# Designing a minibinder for Arabidopsis IAA19

The target is the PB1 domain of auxin-responsive protein IAA19 from Arabidopsis thaliana.

Target sequence: LGYVKVSMDGVPYLRKMDLGSSQGYDDLAFALDKLFGFRGIGVALKDGDNCEYVTIYEDKDGDWMLAGDVPWGMFLESCKRLRIMKRSD

Starting binder sequence: MKLSEERKKALEALIKEADEVEKKLEKIKSMDIEDKKEYYKIIKFLVKIKISIEIAILRIKKQ

Modelled complex:
Amino acid sequence: LGYVKVSMDGVPYLRKMDLGSSQGYDDLAFALDKLFGFRGIGVALKDGDNCEYVTIYEDKDGDWMLAGDVPWGMFLESCKRLRIMKRSD
Amino acid sequence: MKLSEERKKALEALIKEADEVEKKLEKIKSMDIEDKKEYYKIIKFLVKIKISIEIAILRIKKQ
Repeated sequence: LGYVKVSMDGVPYLRKMDLGSSQGYDDLAFALDKLFGFRGIGVALKDGDNCEYVTIYEDKDGDWMLAGDVPWGMFLESCKRLRIMKRSD
Repeated sequence: MKLSEERKKALEALIKEADEVEKKLEKIKSMDIEDKKEYYKIIKFLVKIKISIEIAILRIKKQ
């Protein structure tokens, strides 16, 4: 495991985080909120239909996937980078 | 924003397909599949279909 780059749409900088320090998607949601100033990312991971942002990740095959939809172990093993993407608003 | 009748029917069909994919995902997650690589392969395949359907739904709603 190692650090992954995390980007957020509308933010001009990248952050890095250690996914191995998170204990599941609830921990991940909190960590992402902390990294980007609590802009509602945690809600997006828990309720994708009602959130301004969706969290996606690039896996080792180069495919973009939805964080939260895959088992946590699968996400940990395959995530190369994260993108907090603004929904079309 | 007002949806046309054609968009409404397309949206309903896509929602039905998304429900079917979600049911398959839940079934696979409930199975005791010992081969971890095969399990992840099936999950990835279904999630990729789900993403494609969700994108299509968003495009219809945006019109």

All structures and binding outcomes here are computed predictions, not measurements.

## 1. I51L+L58W

The predicted effect of I51L+L58W is favorable for binding. The starting binder has no reliable docking position, whereas this mutant settles its second helix on the target. L51 rests against target I56, W64 and L66, and W58 against target V54, M85 and R87. Either change could supply the hydrophobic anchor. This mutant becomes the baseline, the design that further changes build on.

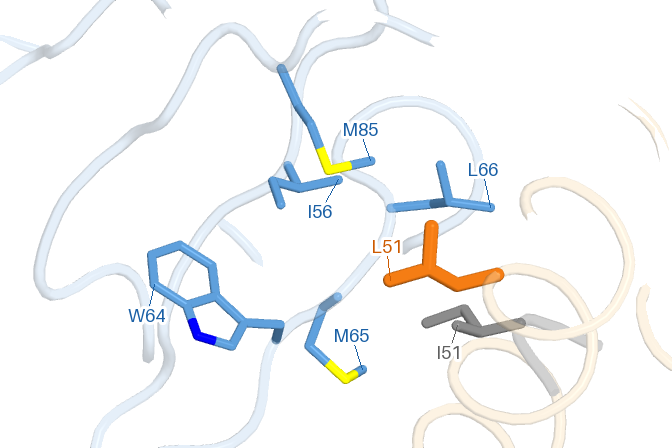
I51L beside target I56, W64, M65, L66 and M85, with the old side chain gray, the new one orange and target residues blue. Only one of the repeated predictions is pictured each time, with dashes for its possible hydrogen bonds; some don't hold up in repeat predictions, and the text doesn't count them.

## 2. K44Y+L51M

Under K44Y+L51M, the modelled interface becomes much weaker, and the binder no longer docks convincingly. In the baseline, K44 on helix 2 forms salt bridges with target D59, D61 and D63, which neutral tyrosine cannot do. Methionine also puts a more flexible chain in place of L51. Both changes are dropped.

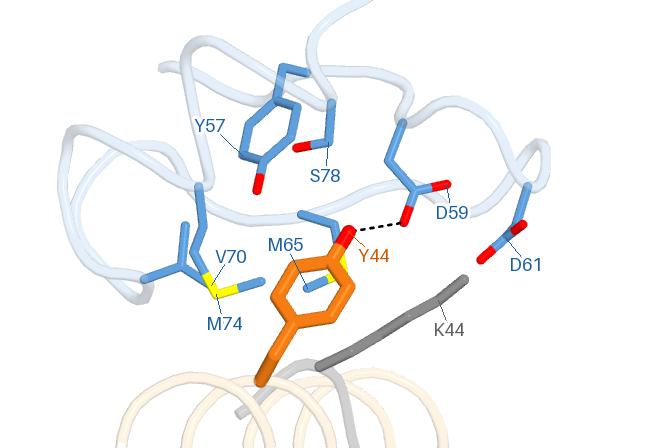
K44Y near target D59, D61, M65 and M74.

## 3. L25I+W58E

The L25I+W58E mutant is predicted to bind more tightly than the baseline. Residue 25, on helix 1, only grazes target D69 before and after. E58 gives up tryptophan's packing on target V54 and M85, but stays against R87 and hydrogen-bonds to S88, including its backbone, suggesting that this site suits a polar group. Binder Y40 also gains a hydrogen bond to the target M74 backbone, and binder I43 reaches target P71. Both changes are kept.

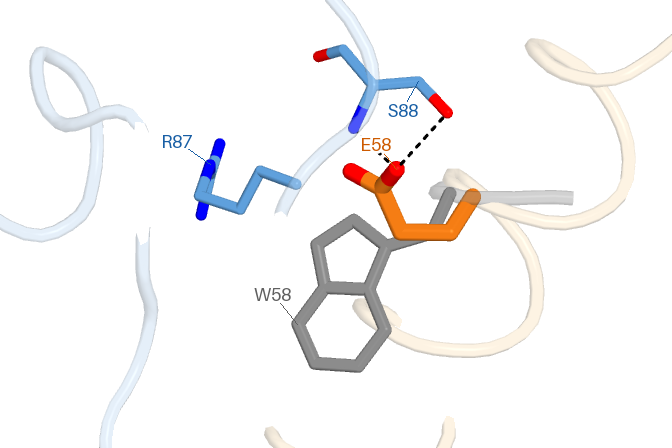
W58E by target R87 and S88, with the old binder laid onto the new pose.

## 4. K36E+K61M

With K36E+K61M, predicted binding falls sharply and the pose becomes uncertain. Near one end of helix 2, K36 pairs with target E77, so glutamate there would turn attraction into repulsion. At the other end, methionine would remove K61's like-charge approach to target R87 but alter its packing on S88. The charge reversal is the likelier culprit. The baseline stands.

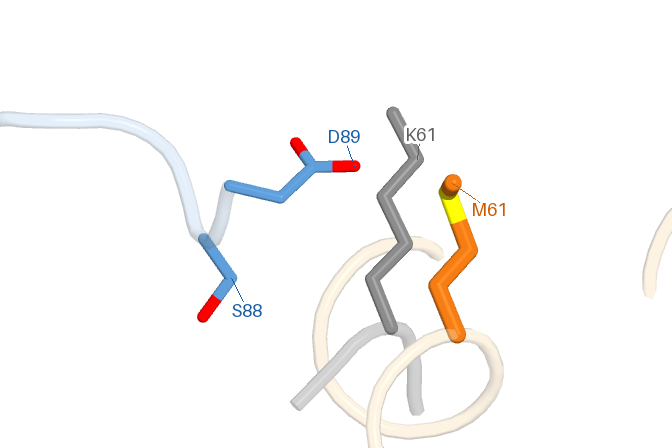
K61M near target S88 and D89.

## 5. I43Y+E58Q

The computed verdict on I43Y+E58Q is much worse binding, with no dependable pose. I43, on helix 2, fits against target V70, P71 and M74, where tyrosine may be too bulky. Glutamine could keep E58's hydrogen bonds to target S88 but lacks a charge to complement R87. Neither is kept.

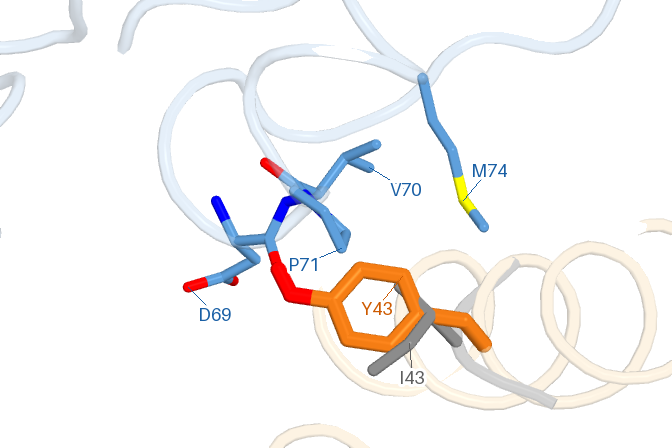
I43Y among target D69, V70, P71 and M74.

## 6. K48Y+L51M+E58Y

In this binder, K48Y+L51M+E58Y greatly reduces predicted binding and leaves the docking unresolved. It disturbs three sites along helix 2: K48's salt bridge to target D63, L51's packing on target I56, W64, M65 and L66, and E58's hydrogen bonds to target S88. The blame cannot be divided, and the baseline stays.

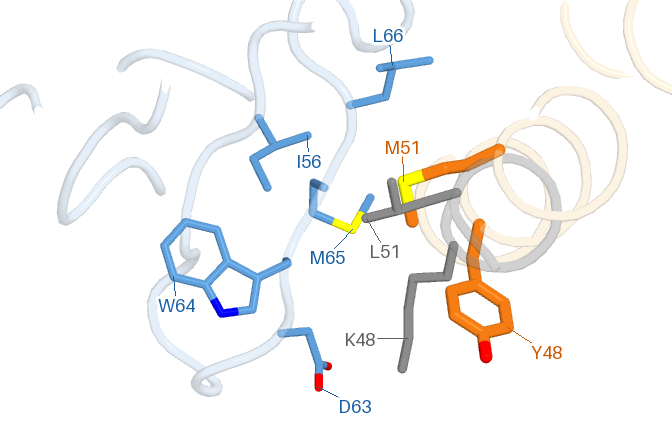
L51M and K48Y by target I56, D63, W64, M65 and L66.

## 7. E22F+E54K

The expected effect of E22F+E54K is unfavorable for binding. F22 removes a helix 1 charge near target D69, but K54 forfeits helix 2's salt bridge to target R87, and neither new residue makes a lasting contact. Binder K29 gains a salt bridge to target D69, while I43 and V47 lose packing on target P71 and M65. Lysine may be unwelcome near the arginine. The mutant is set aside.

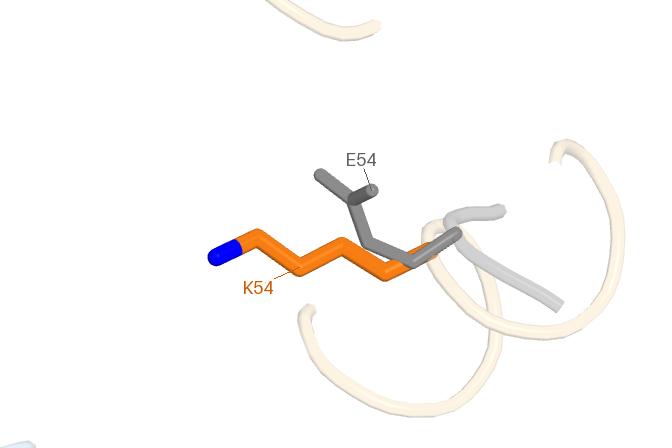
E54K, with the old binder laid onto the new pose and no target residue close enough to draw.

## 8. Y40N+L51F

Under Y40N+L51F, the interface is predicted to weaken greatly. N40 still touches target M74 but loses the hydrogen bond to its backbone. F51 keeps target I56, W64 and L66 but loses M65, and binder I43 leaves target P71. The ring may seat the helix less well, despite a new salt bridge from E58 to target R87. The baseline is unchanged.

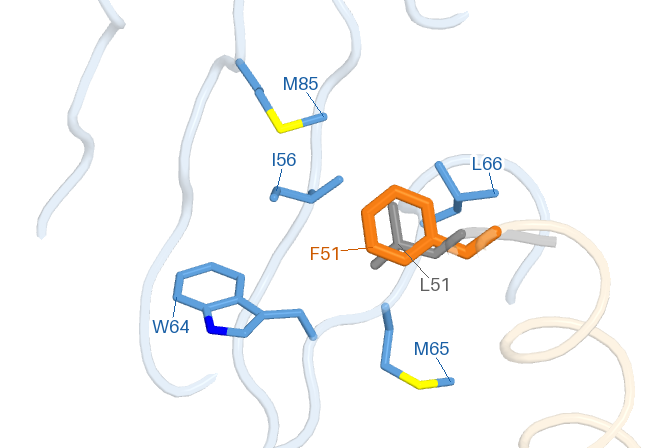
L51F against target I56, W64, M65, L66 and M85.

## 9. S30A+E54I

The S30A+E54I mutant is expected to bind more tightly than the baseline. Residue 30 makes no lasting target contact either way, though alanine may stabilize helix 1. I54 trades the salt bridge to target R87 for packing on L66, extending the hydrophobic contact beside binder L51. E58 loses some packing on target S88 but takes over the R87 salt bridge, which plausibly makes the trade affordable. Both changes carry forward.

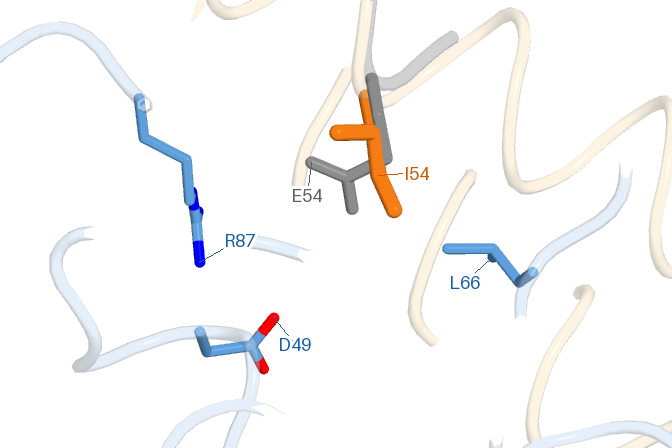
E54I near target D49, L66 and R87.

## 10. Y40E+I43F+K61Q

With Y40E+I43F+K61Q, computed binding drops steeply. E40 still packs on target M74, but loses the backbone hydrogen bond and sits near negative E77. F43 adds target P71 to its M74 contact, and Q61 hydrogen-bonds to target S88 without the repulsion from R87. Binder K29 loses a hydrogen bond to the target D69 backbone. These mixed effects single out no cause, and the baseline holds.

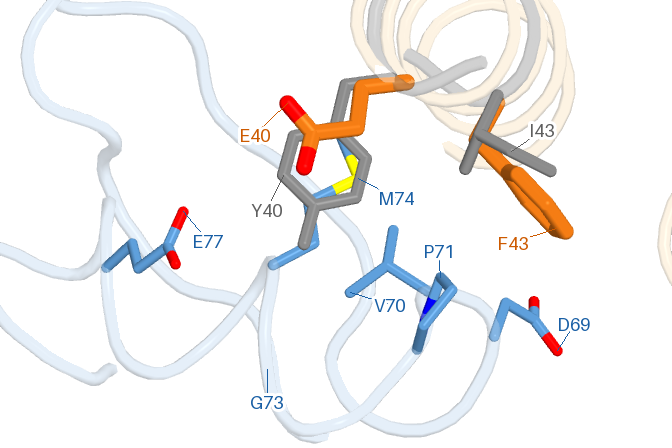
I43F and Y40E by target V70, P71, M74 and E77.

## 11. I43M+L51F

The predicted verdict on I43M+L51F is much worse binding. M43 reaches target P71 as well as M74. F51 gains target M85 but again loses M65, and binder V47 comes off target D69. Both F51 mutants fare badly, which suggests a poor fit, though neither tests it alone. The changes are discarded.

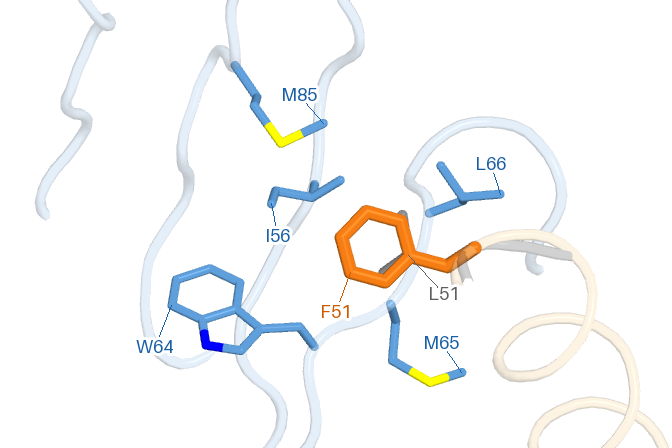
L51F among target I56, W64, M65, L66 and M85.

## 12. V47Y+L51I

In this binder, V47Y+L51I cuts predicted binding severely, and no reliable pose remains. V47, in the middle of helix 2, nestles against target M65, L66, D69 and V70, probably with little room for tyrosine. I51 restores the starting residue, whose branch near the backbone may fit less well than leucine's. The baseline stays.

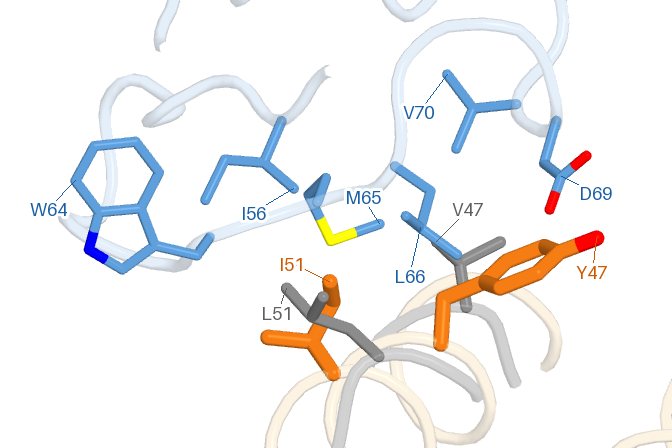
V47Y and L51I by target I56, W64, M65, L66, D69 and V70.

## 13. I25N+L51Y

The modelled effect of I25N+L51Y is strongly unfavorable for binding, and the docking is uncertain. I25 scarcely reaches target D69, so asparagine might instead loosen the binder's own fold. Y51 would bring a large ring and a hydroxyl to the hydrophobic patch around target I56 and L66. Neither is retained.

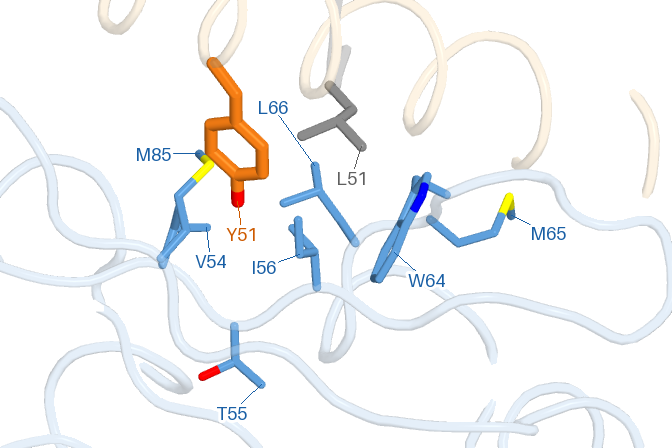
L51Y near target I56, W64, L66 and M85, with the mutant laid onto the earlier design's pose.

## 14. Y40N+I43L

Under Y40N+I43L, the predicted interface becomes weaker. N40 keeps its packing on target M74 without the backbone hydrogen bond, while residue 43 moves from target M74 to P71. Binder K36 also loses its salt bridge to target E77, so this end of helix 2 seems less well seated. The baseline stands.

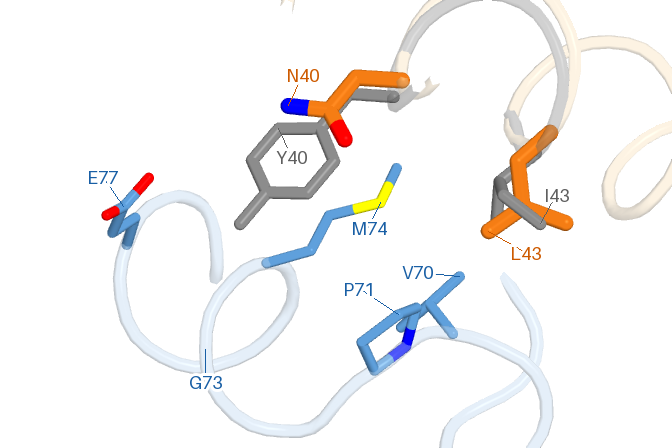
I43L and Y40N near target P71, M74 and E77.

## 15. K44Y+I54M+K62N

The K44Y+I54M+K62N mutant is predicted to bind far less tightly than the baseline. Y44 hydrogen-bonds to target D59 and D63 and packs on M65 and M74, but the salt bridges are gone. M54 adds target V54 to its L66 contact, and N62 turns a glancing contact with target S88 into a hydrogen bond. Binder I43 and K48 lose some packing. The new contacts apparently cannot make up for the missing charge at 44, and the mutant is dropped.

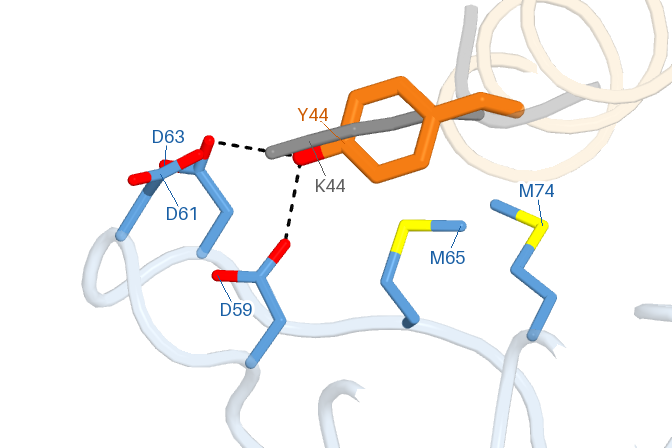
K44Y by target D59, D61, D63, M65 and M74.

## 16. M1S+I15E+Y40E

With M1S+I15E+Y40E, predicted binding rises. Neither residue 1, at the N-terminus, nor residue 15, on helix 1, makes a lasting target contact before or after. E40 keeps the packing on target M74, loses the backbone hydrogen bond and approaches like-charged E77, so the contacts do not explain the gain. Glutamate is evidently tolerable at 40, which shifts suspicion in mutant 10 toward I43F or K61Q. All three changes join the baseline.

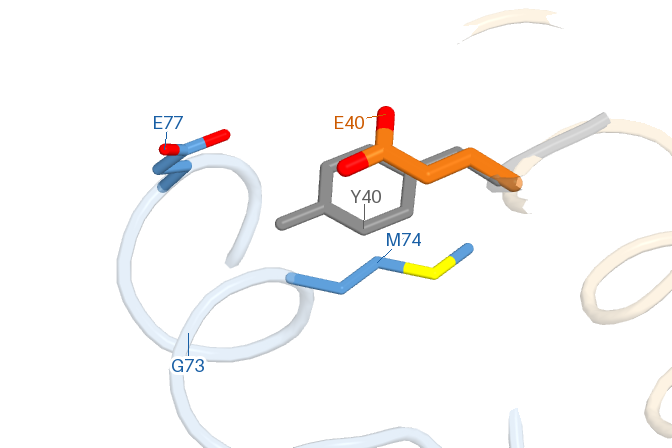
Y40E beside target G73, M74 and E77.

## 17. I55L+R59E

The computed verdict on I55L+R59E is that binding holds about steady. On helix 2, L55 picks up a contact with target M85 that isoleucine lacked, while residue 59 makes no lasting contact with either charge. The added packing brings no clear benefit, so the baseline is retained.

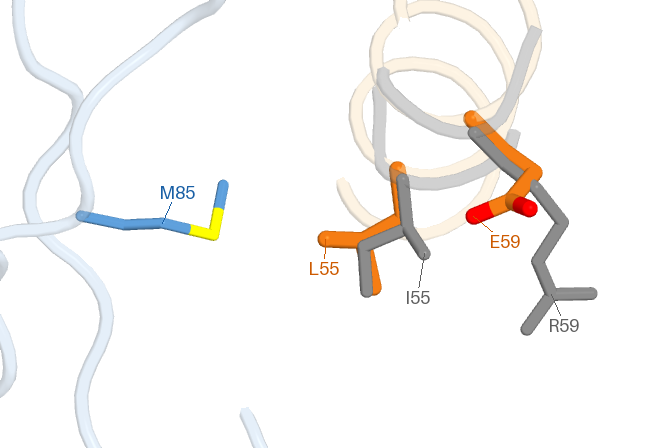
I55L and R59E, with target M85.

## 18. V47L+K50V+K61E

In this binder, V47L+K50V+K61E greatly reduces expected binding and leaves no trustworthy pose. Leucine may crowd V47's site against target M65, L66, D69 and V70. Valine removes K50's salt bridge to target D69 and shortens the chain lying on L66. E61 might suit target R87, but replaces a lysine that hydrogen-bonds to the S88 backbone. None is kept.

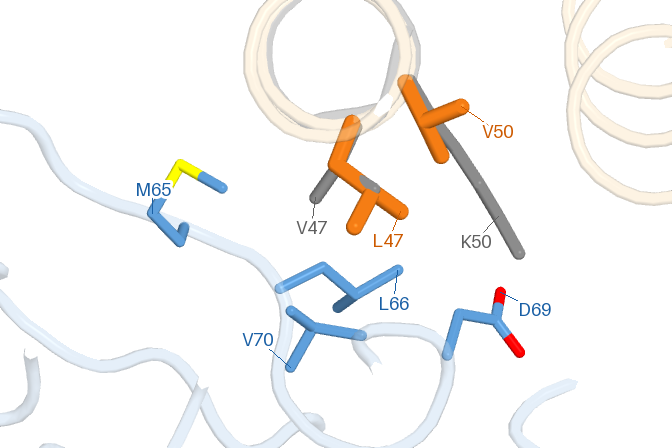
V47L and K50V by target M65, L66, D69 and V70.

## What the target wants from a binder

Mutant 16 is the best design overall, with a confidently modelled interface and far better predicted binding than the start. It carries M1S+I15E+L25I+S30A+Y40E+I51L+E54I+L58E.

Final binder sequence: SKLSEERKKALEALEKEADEVEKKIEKIKAMDIEDKKEYEKIIKFLVKIKLSIIIAIERIKKQ

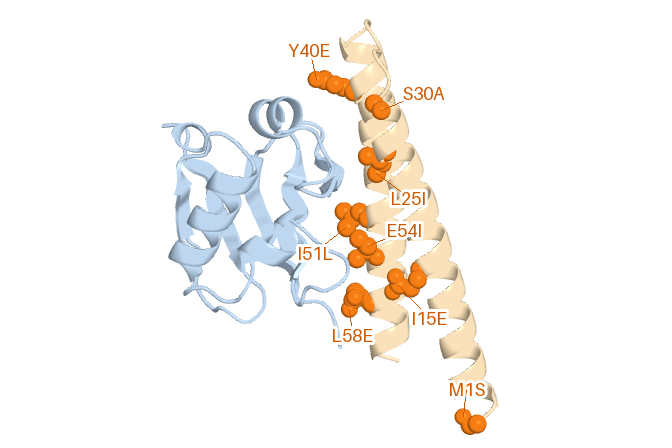
The final complex, with the target pale blue, the binder pale orange and side chains that differ from the start as orange spheres.

The predictions favor a row of modest aliphatic side chains on binder helix 2: I43 on target M74, V47 on M65, L66 and V70, L51 on I56, W64, M65 and L66, and I54 on L66.

Around that row, they favor lysines facing the target's acids: binder K36 with E77, K44 with D59, D61 and D63, K48 with D63, and K50 with D69. At the far end, binder E58 supplies an acid for target R87 and hydrogen bonds to S88, which K61 also contacts. Binder position 40 accepts tyrosine or glutamate against target M74.

The predictions argue against aromatic rings at binder 43, 47 and 51, replacing those lysines, and putting a positive charge at 54. Every mutant that replaces L51 fares much worse. Because the changes always come in groups, these preferences are inferred from recurring patterns and contacts, and none is established for a single residue alone.